Client: The target is a Barstar family protein from a Caldilineaceae bacterium.

Target sequence: MNKIELLTAGAYQPGLYQLLSATATSEIQAAVANAGWRFGHLDGRTIQSKADFLTAVAAVLHFPPYFGHNWDAFEECIQDLSWLSAPGYVLLYEGVAHFAQQQPAEWRTARAILTAAAAQWRTEGRPIYFLVRETANVRFDLEWL

Starting binder: SISPEEREEVLAALEEADSEDALQAVLQSVVDDLDDDEYDRVRRAFQNAKDEEELKEDLIEVFKEIFANQ

This is the structural model for those sequences.
């Protein structure tokens, strides 16, 4: 089984991870879809700020129109996702260095919210995985997947 | 840093690994002990290797070099 098939089979706890594999995004998407799970892809080439991140994630995860584009609103939405029902979720954030380097404090906030959301979903038995992949020479303190 | 005993265990575990996931598990056990250059070498091995066998060979070579700079 490939890594995404293992993930959707429950081999890894829900969480925020750095994905080391160079597997094509289309292959990851196909594997997630084969499990009946929801796949979201954030293209970090266009994300350099909190505003960019919130706009991109809201589009990818279809946040409601009343989304207020702030961290509190993001936390509420990412812990809910009732408008996007699925047995599990994988969000791949490609090229995170732009955001992390341009607004490191905002990235730390985003990271904390994603970590807390995955932990909350885990206690509810609802699997969500946030995967960060990066080719730039930047080190993140994230567990590898 | 990685102790001399752990170095032998890391190399043995890399040689015994029979999957990319097994290789990653070995690396996860030592990732906190890698400096930024060593971390980057490991990351590049995953990006550049064409298959699991090449990845394994590249990782073993990287760690032998890391340990040689003790």
């Amino acid at each position: 089984m490939n890594k995404i098939e293992l993930l959707t089979a429950g081999a890894y706890q829900p969480g925020l991870y750095q994905l080391l594999s160079a597997t094509a995004t289309s292959e990851i998407q196909a594997a997630v879809a084969n499990a009946g799970w929801r796949f979201g892809h954030l293209d970090g080439r266009t994300i350099q700020s909190k505003a960019d991140f919130l706009t991109a994630v809201a589009a990818v995860l279809h946040f409601p129109p009343y989304f207020g584009h702030n961290w509190d609103a993001f936390e509420e939405c990412i812990q809910d996702l009732s408008w996007l029902s699925a047995p599990g979720y994988v969000l791949l954030y490609e090229g995170v260095a732009h955001f992390a380097q341009q607004q490191p404090a905002e990235w730390r906030t985003a990271r904390a919210i994603l970590t807390a959301a995955a932990a909350q979903w885990r206690t509810e038995g609802r699997p969500i995985y946030f995967l960060v992949r990066e080719t730039a020479n930047v080190r993140f303190d994230l567990e590898w997947l | 840093s990685i102790s001399p005993e752990e170095r032998e265990e890391v190399l043995a575990a890399l040689e015994e690994a029979d999957s990319e996931d097994a290789l990653q598990a070995v690396l996860q056990s030592v990732v906190d002990d890698l400096d930024d250059d060593e971390y980057d070498r490991v990351r590049r091995a995953f990006q550049n290797a064409k298959d699991e066998e090449e990845l394994k060979e590249d990782l073993i070579e990287v760690f032998k070099e890391i340990f040689a700079n003790q």

Consultant: All structures and effects on binding here are computed predictions, not measurements.

Client: True or false: relative to the start, the binder substitutions D32N and Y39H are predicted to favor binding.

Consultant: False; they are predicted to disfavor it. Neither the start nor this variant settles convincingly on the target, so contacts cannot explain these changes in helices 2 and 3. We keep the start.

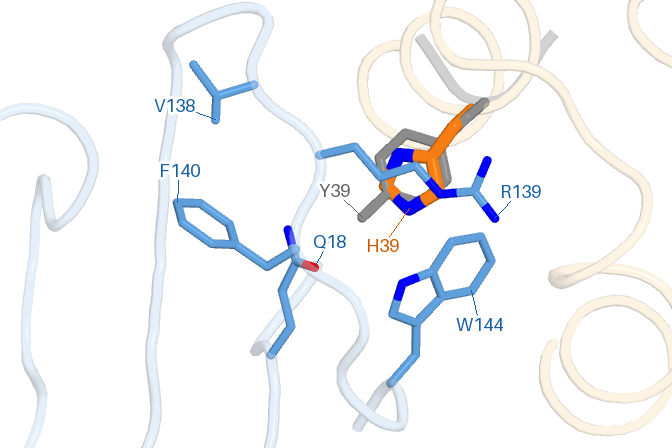
Y39H near target residues Q18, R139 and W144, with the old side chain gray, the new one orange and the target blue, as in all close-ups. Dashes in these pictures mark polar contacts in a single prediction; the text goes by what most predictions agree on, which may be fewer bonds.

Client: Is predicted binding gained or reduced with D40N?

Consultant: Gained. The binder now takes a defined position, with N40 in helix 3 resting against the target's N137. A neutral amide may suit that loop better than a negative charge. This becomes the best design so far.

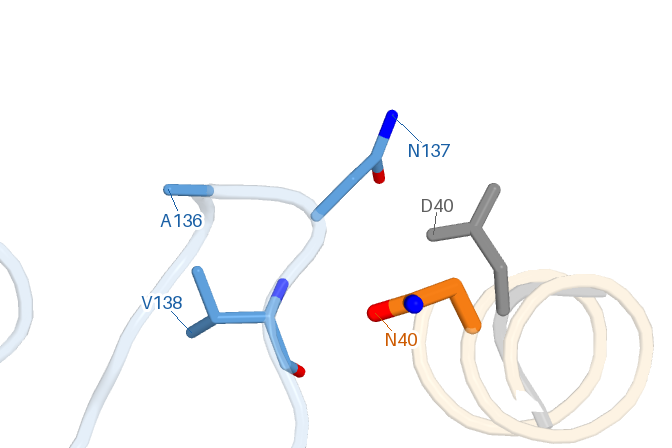
D40N beside target residues A136, N137 and V138.

Client: Tell me plainly whether N40D with F46V is expected to help or harm binding.

Consultant: Harm. Before, N40 touches the target's N137 and F46 lies against its L20; afterward, the placement is uncertain. Restoring the charge and shrinking a hydrophobic side chain could each contribute, and neither is kept.

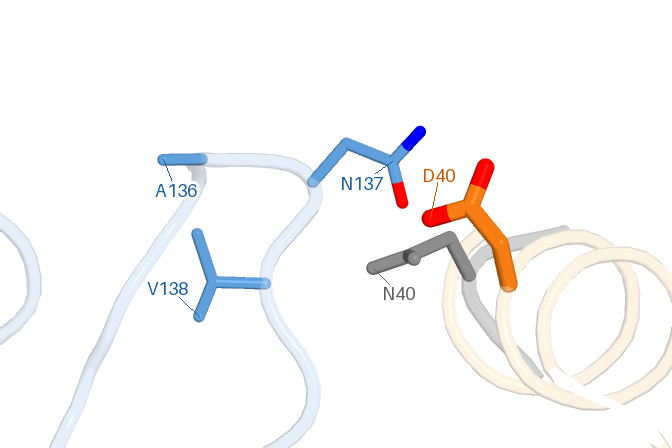
N40D beside target residues A136, N137 and V138.

Client: True or false: Q24F, N40D and R43K together would improve predicted binding.

Consultant: False; it drops, and no reliable arrangement remains. In the best design so far, Q24 in helix 2 hydrogen-bonds to the target's K3 and W144 backbone, while R43 in helix 3 bonds to its T135–N137 loop. With N40 also reverted, no single substitution can be blamed.

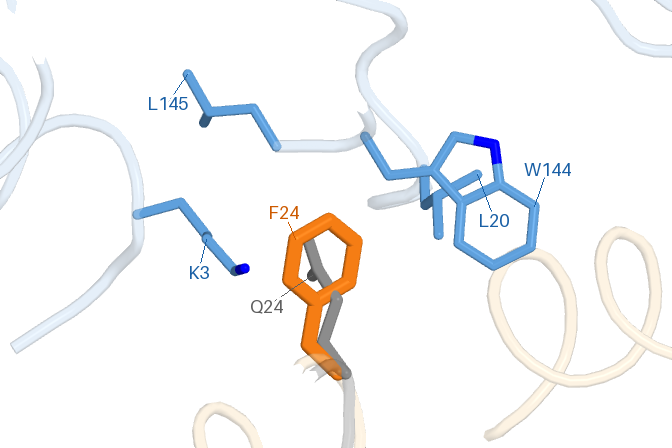
Q24F, overlaid on the earlier design's pose, near target residues K3, L20, W144 and L145.

Client: Does D36L raise or lower predicted binding?

Consultant: It lowers it. D36 in helix 3 forms a salt bridge with the target's R139, which leucine cannot do, and the variant has no clear docking position. This version of the interface may depend on that charge pair, so D36 stays.

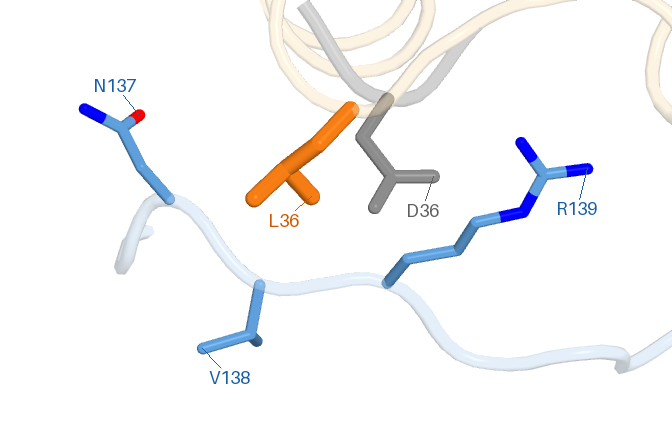
D36L near target residues N137, V138 and R139.

Client: Plainly, is L27R predicted to help or harm?

Consultant: Harm. L27 in helix 2 leans against the target's W144; with arginine, the binder's placement becomes doubtful. A long, charged side chain may fit poorly beside that ring. We discard it.

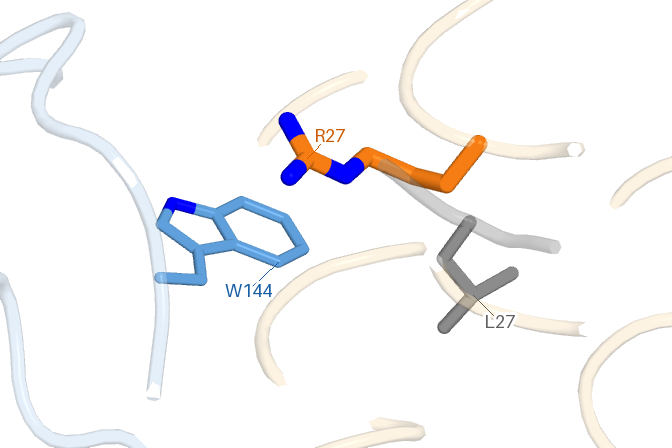
L27R beside the target's W144.

Client: True or false: L27S is expected to favor binding.

Consultant: True. Serine only grazes the target's W144, but the binder's Q28 now lies against that ring. R43 also reaches the target's L20, while giving up bonds to T135 and N137. A small residue perhaps lets its neighbors settle better. This is now the best design so far.

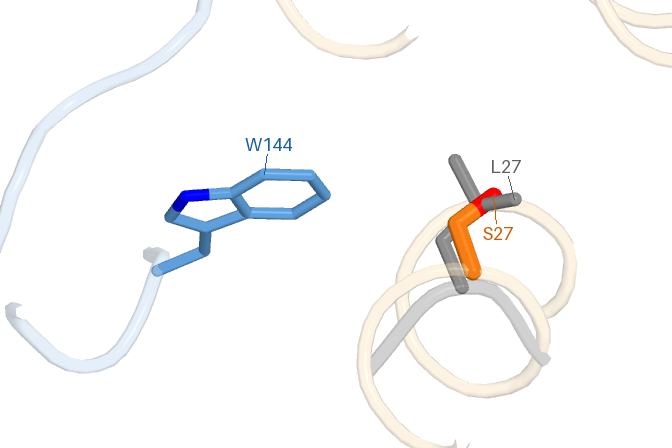
L27S beside the target's W144.

Client: Is modelled binding gained or reduced with Y39F and R43V?

Consultant: Neither; it is about the same. Phenylalanine keeps tyrosine's contact with the target's R139 and W144 but, lacking the hydroxyl, loses hydrogen bonds to Q18 and W144. Valine still meets the target's L20 without arginine's bonds to the E134 and A136 backbone. The binder's Q28 loses its backbone bond too. These polar links seem dispensable here, though the variant is not adopted.

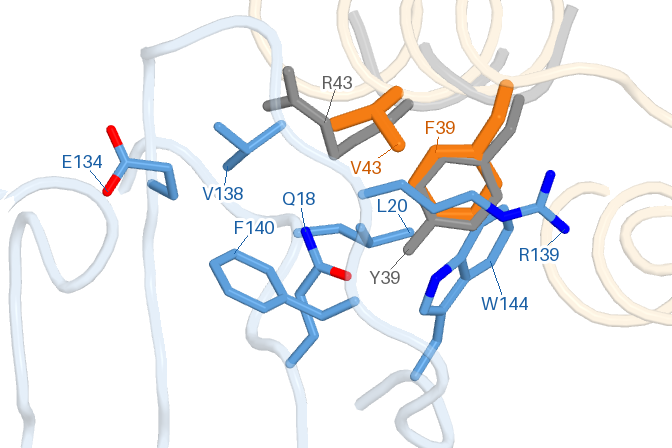
Y39F and R43V among target residues including Q18, L20, E134, R139 and W144.

Client: Should I expect D32S to help or harm binding?

Consultant: Neither, really. Both side chains in helix 2 only brush the target's R139. The binder's R43 picks up a hydrogen bond to the target's N137 without clear benefit, so the best design so far stands.

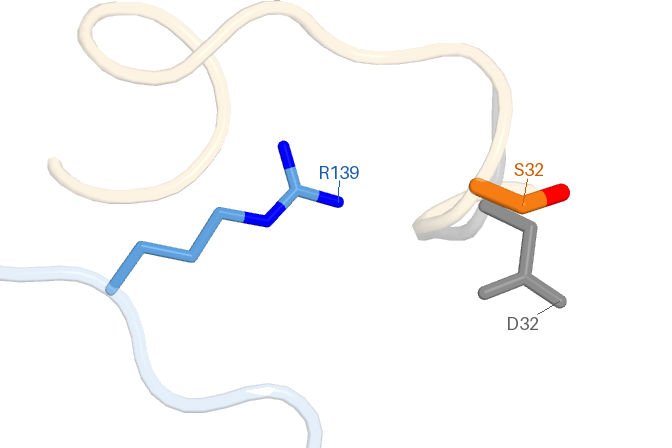
D32S near the target's R139.

Client: True or false: Q28N, R43L and F46Y are predicted to favor binding.

Consultant: False; they are predicted to disfavor it. The shorter N28 keeps the hydrogen bond to the target's W144 backbone but no longer nestles against that residue. L43 loses arginine's backbone bonds and only skims the target's Q18, L20 and W144, while Y46 still meets L20. The binder's S27 and R44 gain contacts, but its Q24 slips from the target's W144 and L145. Looser packing may explain the combined result, and we drop all three.

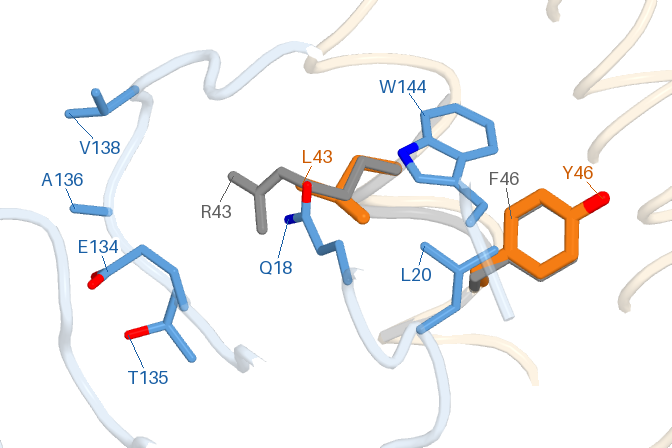
R43L and F46Y near target residues including Q18, L20, E134 and W144.

Client: Is predicted binding gained or reduced with D32S, D36L and R43I?

Consultant: Gained. S32 stays marginal, L36 trades the salt bridge for hydrophobic contact with the target's V138, and I43 sits against its W144 in place of arginine's backbone bonds and L20 contact. The binder's E20 reaches the target's K3, while Y39 loses its hydrogen bond to W144. All three carry forward.

Client: How does that square with D36L alone?

Consultant: That variant still had L27, D32 and R43, so context apparently matters. Added nonpolar contact may offset the lost charge pair, but no substitution here earns the credit alone.

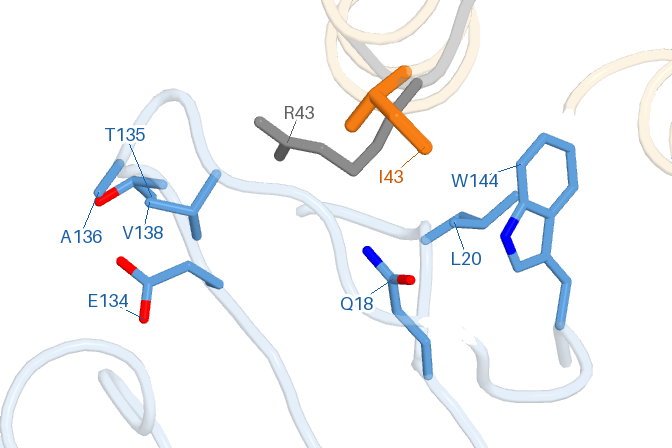
R43I near target residues including Q18, L20, V138 and W144.

Client: Tell me plainly whether Q24I with E57A helps or harms predicted binding.

Consultant: It helps greatly, giving a new best design so far. I24 keeps glutamine's contacts with the target's L20, W144 and L145 while shedding its hydrogen bonds, and the binder's E20 leaves the target's K3. Isoleucine plausibly suits this hydrophobic patch better. Position 57 in helix 4 has no lasting target contact either way, but its contribution cannot be separated.

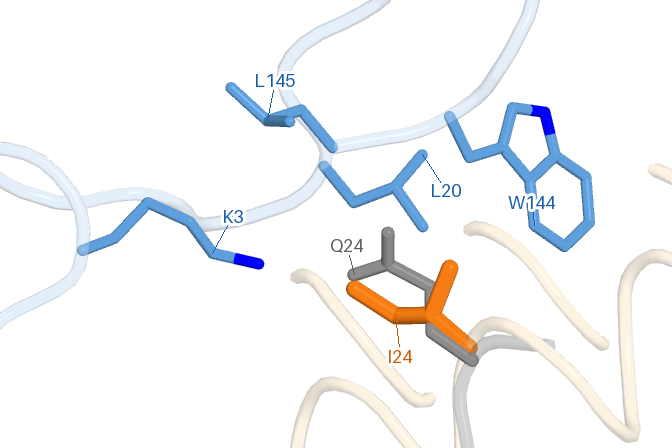
Q24I among target residues K3, L20, W144 and L145.

Client: True or false: D33K and E52V would strengthen predicted binding.

Consultant: False; it is essentially unaffected. These positions, in helices 2 and 4, do not consistently touch the target before or after, which probably explains why their charges matter little. Neither is kept.

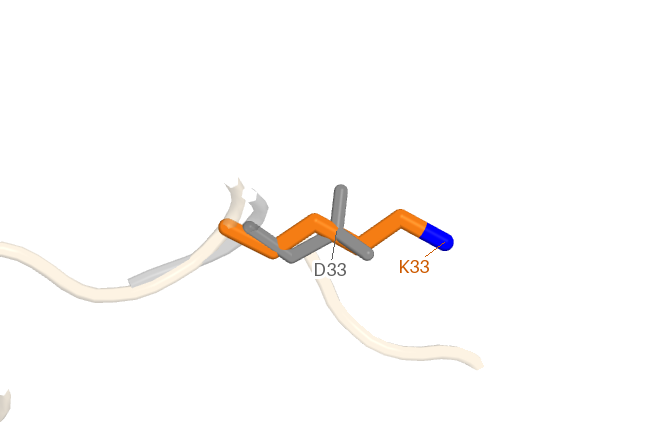
D33K, with no target residue close enough to show.

Client: Does computed binding rise or fall with E16N?

Consultant: Neither, to speak of. Glutamate and asparagine at this helix 1 position both lack a persistent target partner, so E16 stays.

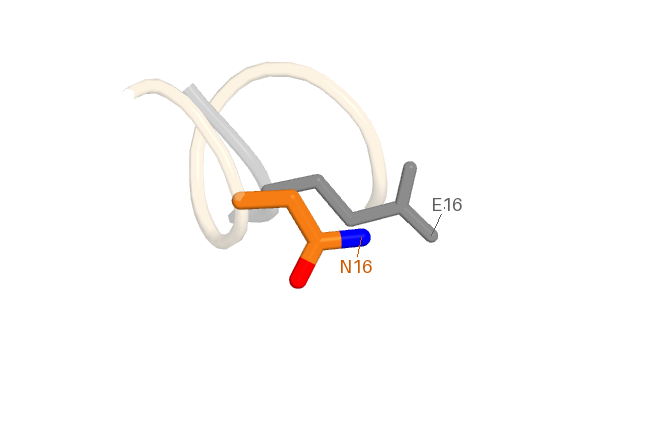
E16N, with no target residue within drawing range.

Client: Is V31S expected to help or harm?

Consultant: Neither, really. Both residues in helix 2 touch the target's W144 and hydrogen-bond to its R139 through their own backbone, a bond that needs no particular side chain. We retain valine.

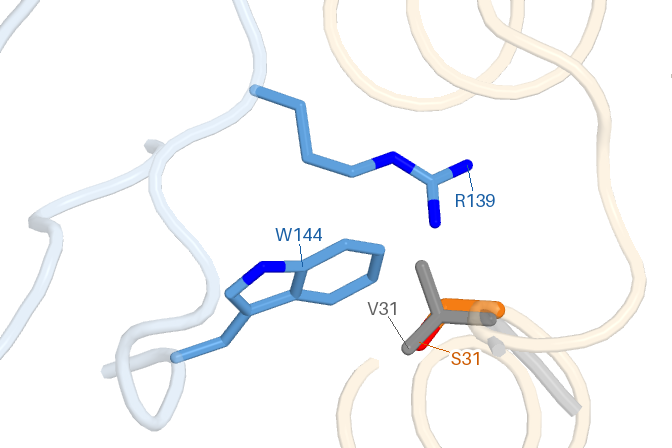
V31S beside target residues R139 and W144.

Client: True or false: A22E is predicted to favor binding.

Consultant: False; there is little change. Neither alanine nor glutamate at this helix 2 position engages the target steadily, so A22 remains.

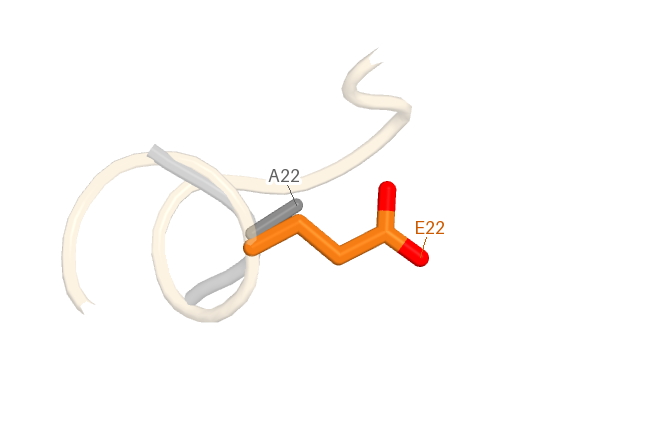
A22E, with no target residue near enough to draw.

Client: Which design comes out best overall?

Consultant: The one carrying Q24I, L27S, D32S, D36L, D40N, R43I and E57A. It is predicted to bind far better than the start, with a confidently modelled interface.

Final binder: SISPEEREEVLAALEEADSEDALIAVSQSVVSDLDLDEYNRVIRAFQNAKDEEELKADLIEVFKEIFANQ

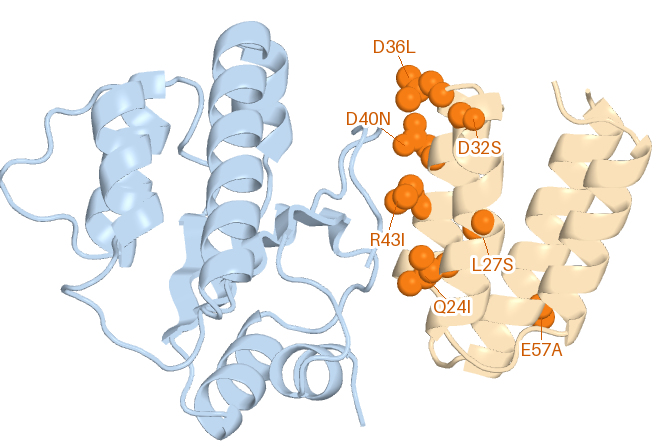
The final complex, with the target pale blue, the binder pale orange and the side chains that differ from the start as orange spheres.

Client: What does this target want from a binder?

Consultant: The predictions favor helices 2 and 3 surrounding the target's W144 with the binder's I24, Q28, V31, Y39, V42 and I43. They favor mostly nonpolar side chains there: a branched aliphatic at 24, an aromatic at 39 and isoleucine at 43, with glutamine at 28 to reach the target's backbone. Nearby, F46 covers the target's L20 and L36 its V138, though several of these preferences rest on combined substitutions.

Polar contacts complete the modelled interface. The binder's D21 pairs with the target's K3, Y39 bonds to Q18, R44 to N137 and Q47 to the E134 backbone, while the backbone at binder positions 31 and 34 holds the target's R139.

The clearest single preferences are for small serine at 27 and neutral asparagine at 40. The predictions argue against arginine at 27, aspartate at 40, and removing the salt bridge at 36 without accompanying changes. The substitutions tried at 16, 22, 33 and 52 offer little.